The target was a cytochrome b5 heme-binding domain-containing protein.

Target sequence: MKEFTREELAQFDGQNGNKAYVAVKGVVYDVTGNAHWQAGEHHGVLAGKDVTEALSHSPHGDSVLAGLEKVGTLKD

Starting nanobody, numbered sequentially along its chain: QVQLVESGGGLVRTGGSLRLSCAASGSTLRKYAVKWYRQAPGLQREWIATIDILDDVNYASSVEGRFTGSRENEETVYLYLNNLEPEDTAVYYCEVRVVSENRNYWGQGTQVTVSS

Predicted starting complex, target first:
Amino acid sequence: MKEFTREELAQFDGQNGNKAYVAVKGVVYDVTGNAHWQAGEHHGVLAGKDVTEALSHSPHGDSVLAGLEKVGTLKD
Amino acid sequence: QVQLVESGGGLVRTGGSLRLSCAASGSTLRKYAVKWYRQAPGLQREWIATIDILDDVNYASSVEGRFTGSRENEETVYLYLNNLEPEDTAVYYCEVRVVSENRNYWGQGTQVTVSS
Repeated sequence: MKEFTREELAQFDGQNGNKAYVAVKGVVYDVTGNAHWQAGEHHGVLAGKDVTEALSHSPHGDSVLAGLEKVGTLKD
Repeated sequence: QVQLVESGGGLVRTGGSLRLSCAASGSTLRKYAVKWYRQAPGLQREWIATIDILDDVNYASSVEGRFTGSRENEETVYLYLNNLEPEDTAVYYCEVRVVSENRNYWGQGTQVTVSS
């Protein structure tokens, strides 16, 4: 699996034909086309970022990750 | 600073094909997604394809199946335009966003004209 830098991850923001990726607890997920991540956004949480802290405040928690494809890891 | 130059446009008949190039100078394209847009007269600029840093290509539905993007080398990407229709007539642009600079770089465009 690919190790993403934060700059590389930032390019997958769901905008203008980009796929939408997010990182959660060091794992990068493809959320493109997912109903919860329309246009690279989920309840104000933007794709292309480490969203671990933002999801920790969500009433859904990590359940929004269920069934998503893992595409890599986030480099420290 | 990244300078982009599109080329390969021209006049073709319906059903024809062209190969567009997006060439960089002053930098490499290897680390950046390269996007293709087009703008027909009187219309808004339309996204049509993205070649990402993993070399996967996503297409707008209007061109999927007819257009093919590829990365040729560290400085050049291509967009192959096949089965062209008059509605494909537009100026075609490539664009690169450099996230660390918070800047978008655009070429000047290449004209594609498709006659019936």

Every structure and effect reported here was predicted by computation, not measured.

The first mutant, D52N in CDR2, ranked better than the starting design and became the baseline. Aspartate and asparagine both lay against the target's F12, so the gain may have come from removing a charge beside a nonpolar ring. Other contacts shifted too: the binder's Y32 settled against target E7 and Q11, and its N58 against G17, while its K31 lost a backbone hydrogen bond to Q11 and its K35 lost bonds to N18 and the N16 backbone.

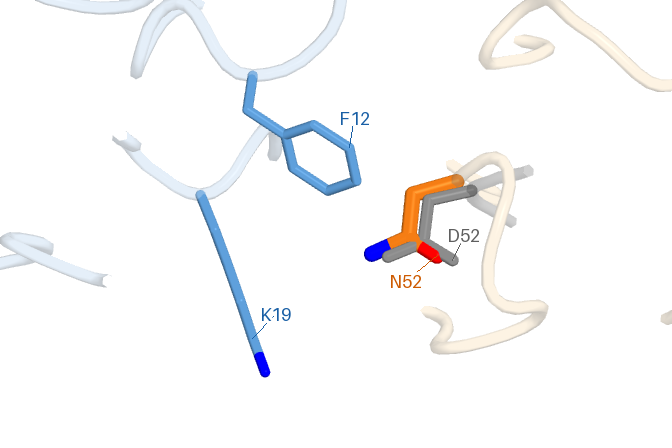
D52N near target F12 and K19, with the old side chain in gray, the new one in orange and the target's residues in blue. Each close-up shows one of several predicted models, with close polar atoms joined by dashes; a bond that most other predictions lack is treated as absent in the text.

T50F, also in CDR2, ranked far worse and was dropped. The threonine had hydrogen-bonded to the backbone of target N16 and rested against G17, whereas the mutant could not be placed reliably on the target. Phenylalanine has no hydroxyl to offer that loop, and its ring was probably too large for so close an approach.

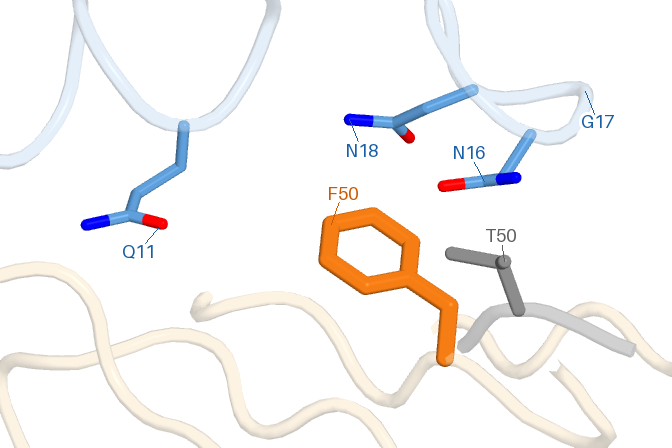
T50F with target residues Q11, N16, G17 and N18.

With I53Y, the design ranked far worse than the baseline. The isoleucine had nestled between E8, in a target helix, and F12 just beyond it. No dependable binding geometry emerged for the tyrosine version, so its contacts were unknown, but a long, rigid ring with a polar tip may have fitted this spot poorly. Isoleucine stayed.

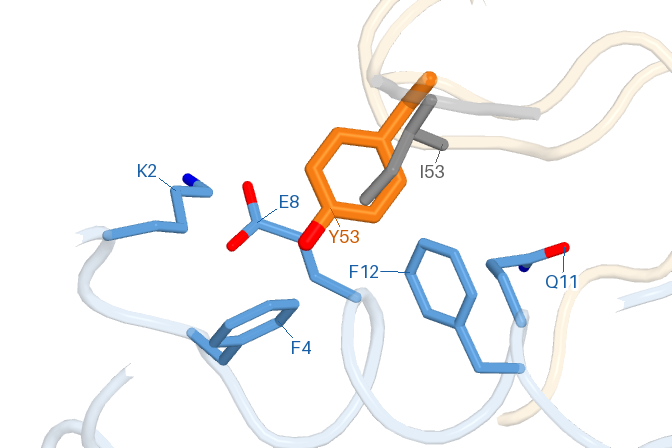
I53Y among target residues K2, F4, E8, Q11 and F12.

K31S+I53L ranked better, and both substitutions were carried forward. In CDR1, the lysine had only grazed target Q11, while the serine sat against E8 and hydrogen-bonded to it. In CDR2, leucine kept the isoleucine's contacts with target E8 and F12 and also reached K2 and Q11. A short hydroxyl donor suits a carboxylate, and leucine branches farther from the backbone than isoleucine, which may have improved the fit. Because they arrived together, neither substitution could take the credit alone.

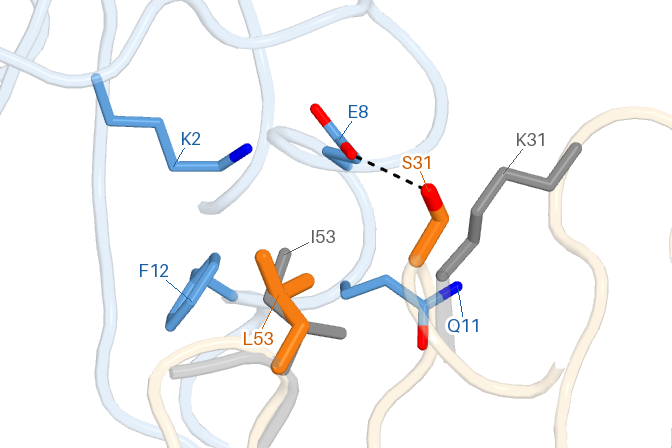
K31S+I53L beside target K2, E8, Q11 and F12.

The CDR1 substitution A33M ranked far worse than this new baseline and was discarded. Methionine preserved the alanine's backbone hydrogen bond to target Q11 and added packing against Q11, F12 and N18. The binder's S31 and K35 even gained hydrogen bonds, to target Q11 and N18 respectively. However, its Y32 came away from E7 and Q11, and its K35 no longer leaned on N16. The extra bulk may have disturbed the surrounding fit by more than the new contacts repaid.

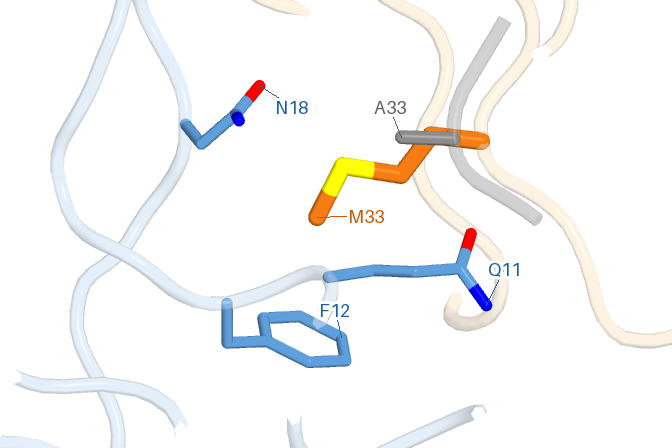
A33M alongside target Q11, F12 and N18.

In CDR3, V98T ranked worse, so valine was retained. Both side chains made only glancing contact with target E7. Threonine has nearly the shape of valine, with a hydroxyl in place of a methyl group, and the contacts did not explain why that difference mattered.

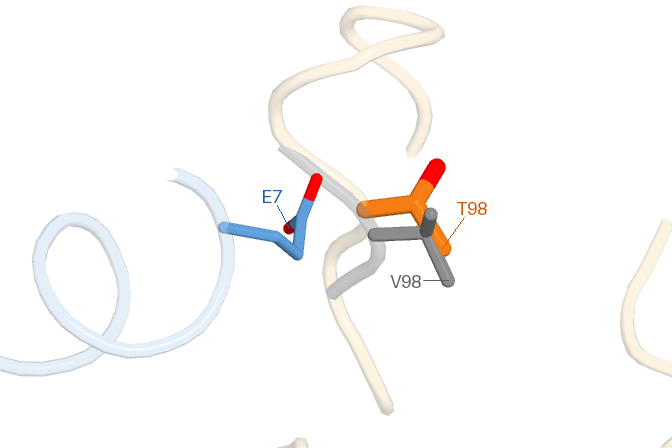
V98T and the target's E7.

L54P+N58T, a pair of CDR2 substitutions, ranked far worse, and neither was kept. In the baseline, the leucine had touched target K2, F12 and Y21, and the asparagine had lain against G17 and hydrogen-bonded to its backbone. The mutant's position on the target was uncertain. Proline could have both removed hydrophobic packing and bent the loop, and threonine may have been too short to reach G17, but their effects could not be separated.

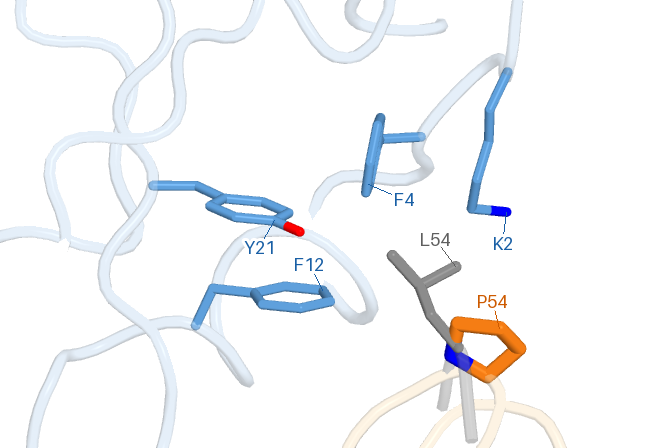
L54P with target residues K2, F4, F12 and Y21.

Next came A33R, which ranked far worse and left the baseline unchanged. Alanine had held target Q11 through a backbone hydrogen bond, but with arginine the prediction gave no trustworthy complex. Taken with A33M, this suggested a limit on size: where the binder's main chain came so near the target, a long side chain seemed hard to accommodate, charged or not.

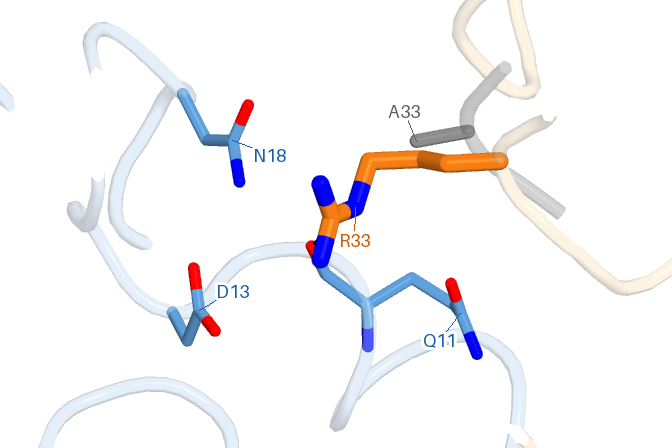
A33R near target Q11, D13 and N18.

The S31L mutant ranked far worse, and serine remained. Leucine still touched target E8 but could not make the serine's hydrogen bond to it. The likely cost was replacing a polar partner for the carboxylate with a larger, greasy group. This supported a role for the binder's S31, although it did not reveal how the earlier gain from K31S+I53L had been shared.

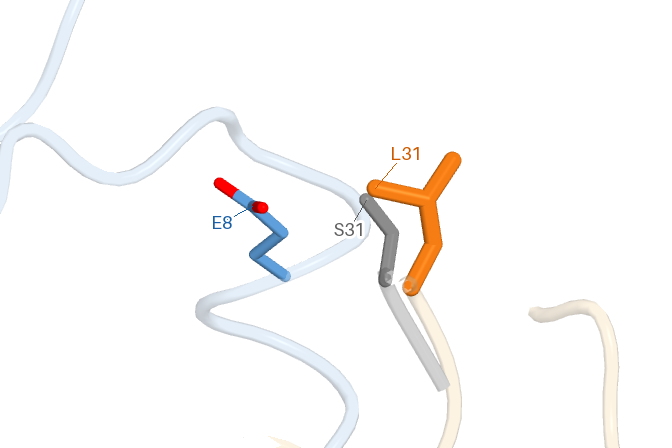
S31L next to the target's E8.

R97K in CDR3 left the ranking about the same and was not adopted. Arginine and lysine each made a backbone hydrogen bond to target Q11. Since that bond did not involve the binder's side chain, exchanging one long, positive residue for another plausibly changed little that the target encountered.

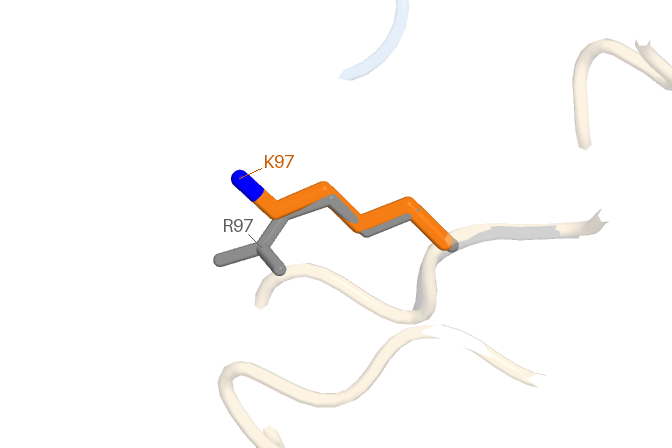
R97K, with no target residue near enough to be drawn.

N58F ranked better and joined the baseline. The asparagine's hydrogen bond to the backbone of target G17 disappeared, but the phenylalanine ring spread across G17, N18 and K19. Nearby, the binder's K35 gained a hydrogen bond to target N16 and its N52 gained one to N18. Its T50 shifted its packing from G17 to N18, and its W47 lost a bond to the N16 backbone. Glycine leaves a loop's main chain exposed, and a flat ring covering that surface, together with these adjustments, apparently outweighed the lost bonds.

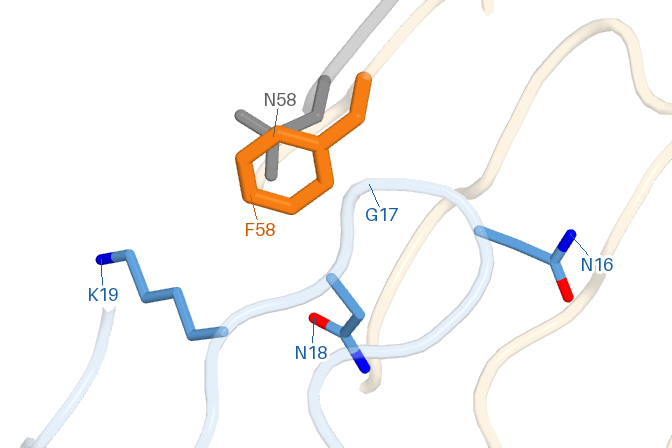
N58F beside target residues N16, G17, N18 and K19.

Against the updated baseline, Y32F+L53V ranked about level and was not carried forward. Phenylalanine met target E7 and Q11 as tyrosine had, and valine matched the leucine's contacts with E8, Q11 and F12. The simplest reading was that the tyrosine hydroxyl was dispensable and a smaller aliphatic residue sufficed at position 53, though opposing effects could have cancelled.

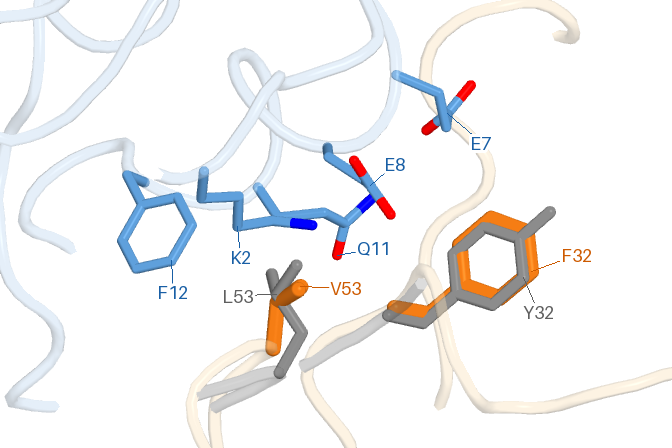
Y32F+L53V with target K2, E7, E8, Q11 and F12.

The CDR3 mutant V99Y also ranked about the same, so valine stayed. Tyrosine preserved the backbone hydrogen bond to target E7 and the packing against A10, then extended to Q11 and D13 and hydrogen-bonded to the latter. Meanwhile, the binder's K35 lost its hydrogen bond to target N16. That loss may have offset the additions, or the new bond may have been worth little more than the bonds to water it replaced.

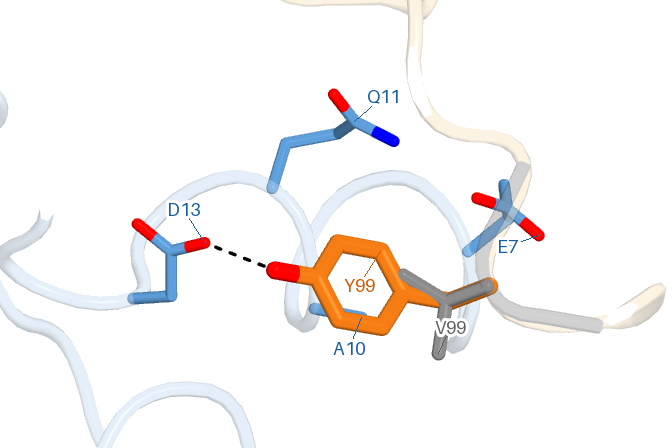
V99Y among target residues E7, A10, Q11 and D13.

R97K was tried again, now on the baseline containing F58, and made no appreciable difference to the ranking. The backbone hydrogen bond to target Q11 persisted with either residue, again suggesting that this position contributed mainly through its main chain. Arginine was left in place.

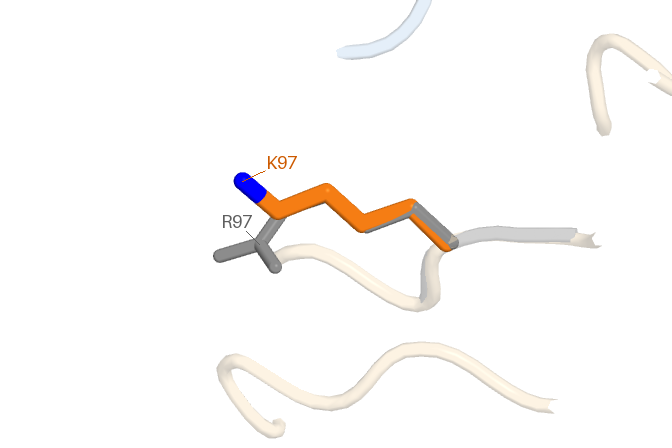
R97K on the binder, without any target residue close enough to appear.

Y32F+D56K ranked far worse and was set aside. The tyrosine had rested on target E7 and Q11, and the CDR2 aspartate had formed a salt bridge with target K19; for the mutant, no convincing arrangement was found. Since Y32F had been tolerated alongside L53V, suspicion fell on D56K, which would put a positive charge opposite another lysine. That remained an inference, because D56K was never tested alone.

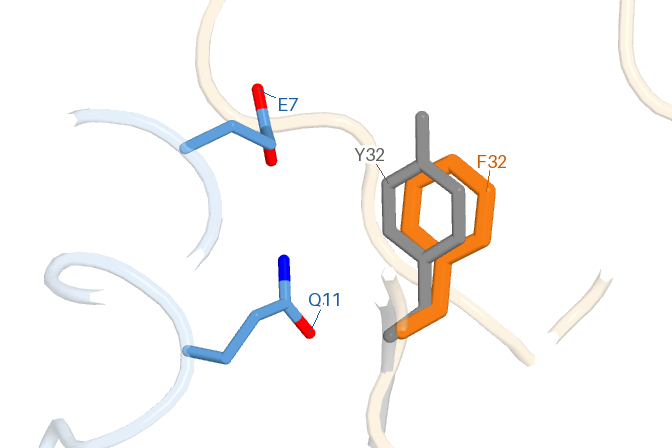
Y32F near target E7 and Q11, with the mutant laid onto the earlier design's pose.

The L53R mutant ranked far worse, and leucine was kept. It had fitted against target E8, Q11 and F12, whereas the arginine version had no reliable predicted placement. Although arginine might have been expected to pair with E8, it would also have brought a long, charged group close to F12 and the target's K2. Together with the tyrosine, isoleucine and valine results, this pointed to a site suited to modest aliphatic side chains.

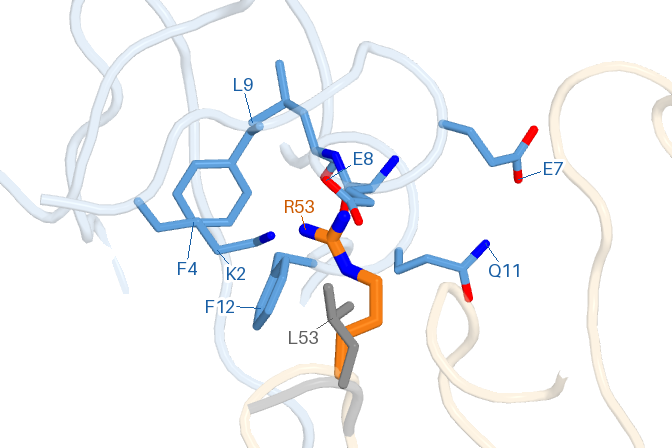
L53R overlaid on the earlier design's pose, with target residues including K2, E8, Q11 and F12.

The best design overall carried K31S+D52N+I53L+N58F. It ranked far better than the starting nanobody, and its interface was predicted with confidence.

Final sequence: QVQLVESGGGLVRTGGSLRLSCAASGSTLRSYAVKWYRQAPGLQREWIATINLLDDVFYASSVEGRFTGSRENEETVYLYLNNLEPEDTAVYYCEVRVVSENRNYWGQGTQVTVSS

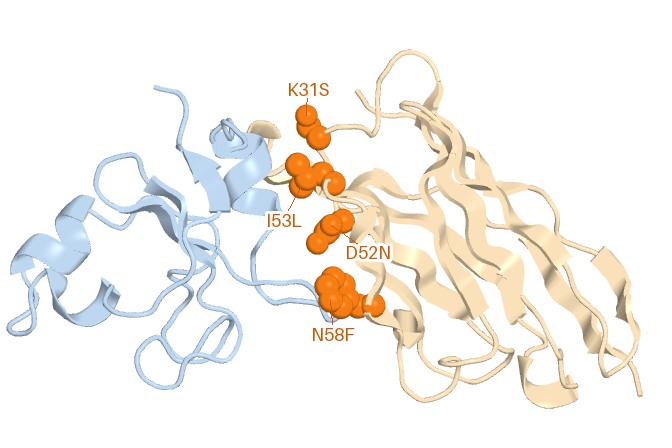
The whole final complex, with the target in pale blue, the binder in pale orange and the side chains of K31S+D52N+I53L+N58F as orange spheres.

The predictions favored a binder that covered both the target's helix from E7 to Q11 and the loop that followed it. Along the helix, they preferred a small hydrogen-bonding residue at binder position 31 for target E8, and accepted either aromatic ring tried at 32. The binder's A33 and R97 made backbone hydrogen bonds to Q11, and its V99 and S100 did the same with E7. Around target F12, the preferred binder residues were a neutral amide at 52 and a compact aliphatic side chain at 53, with leucine retained at 54. Farther along the loop, the binder's K35, Y37 and T50 hydrogen-bonded to target N16 while its W47 lay against N16 and G17. An aromatic ring at 58 covered target G17 to K19, and an acidic residue at 56 paired with K19.

The predictions disfavored long side chains at binder position 33, phenylalanine at 50, leucine at 31, tyrosine or arginine at 53 and, less severely, threonine at 98. Proline at 54, threonine at 58 and lysine at 56 were also suspect, though each appeared only in a double mutant. Added bulk paid off where a ring could lie across the target's loop, but extra contacts alone did not ensure a better ranking.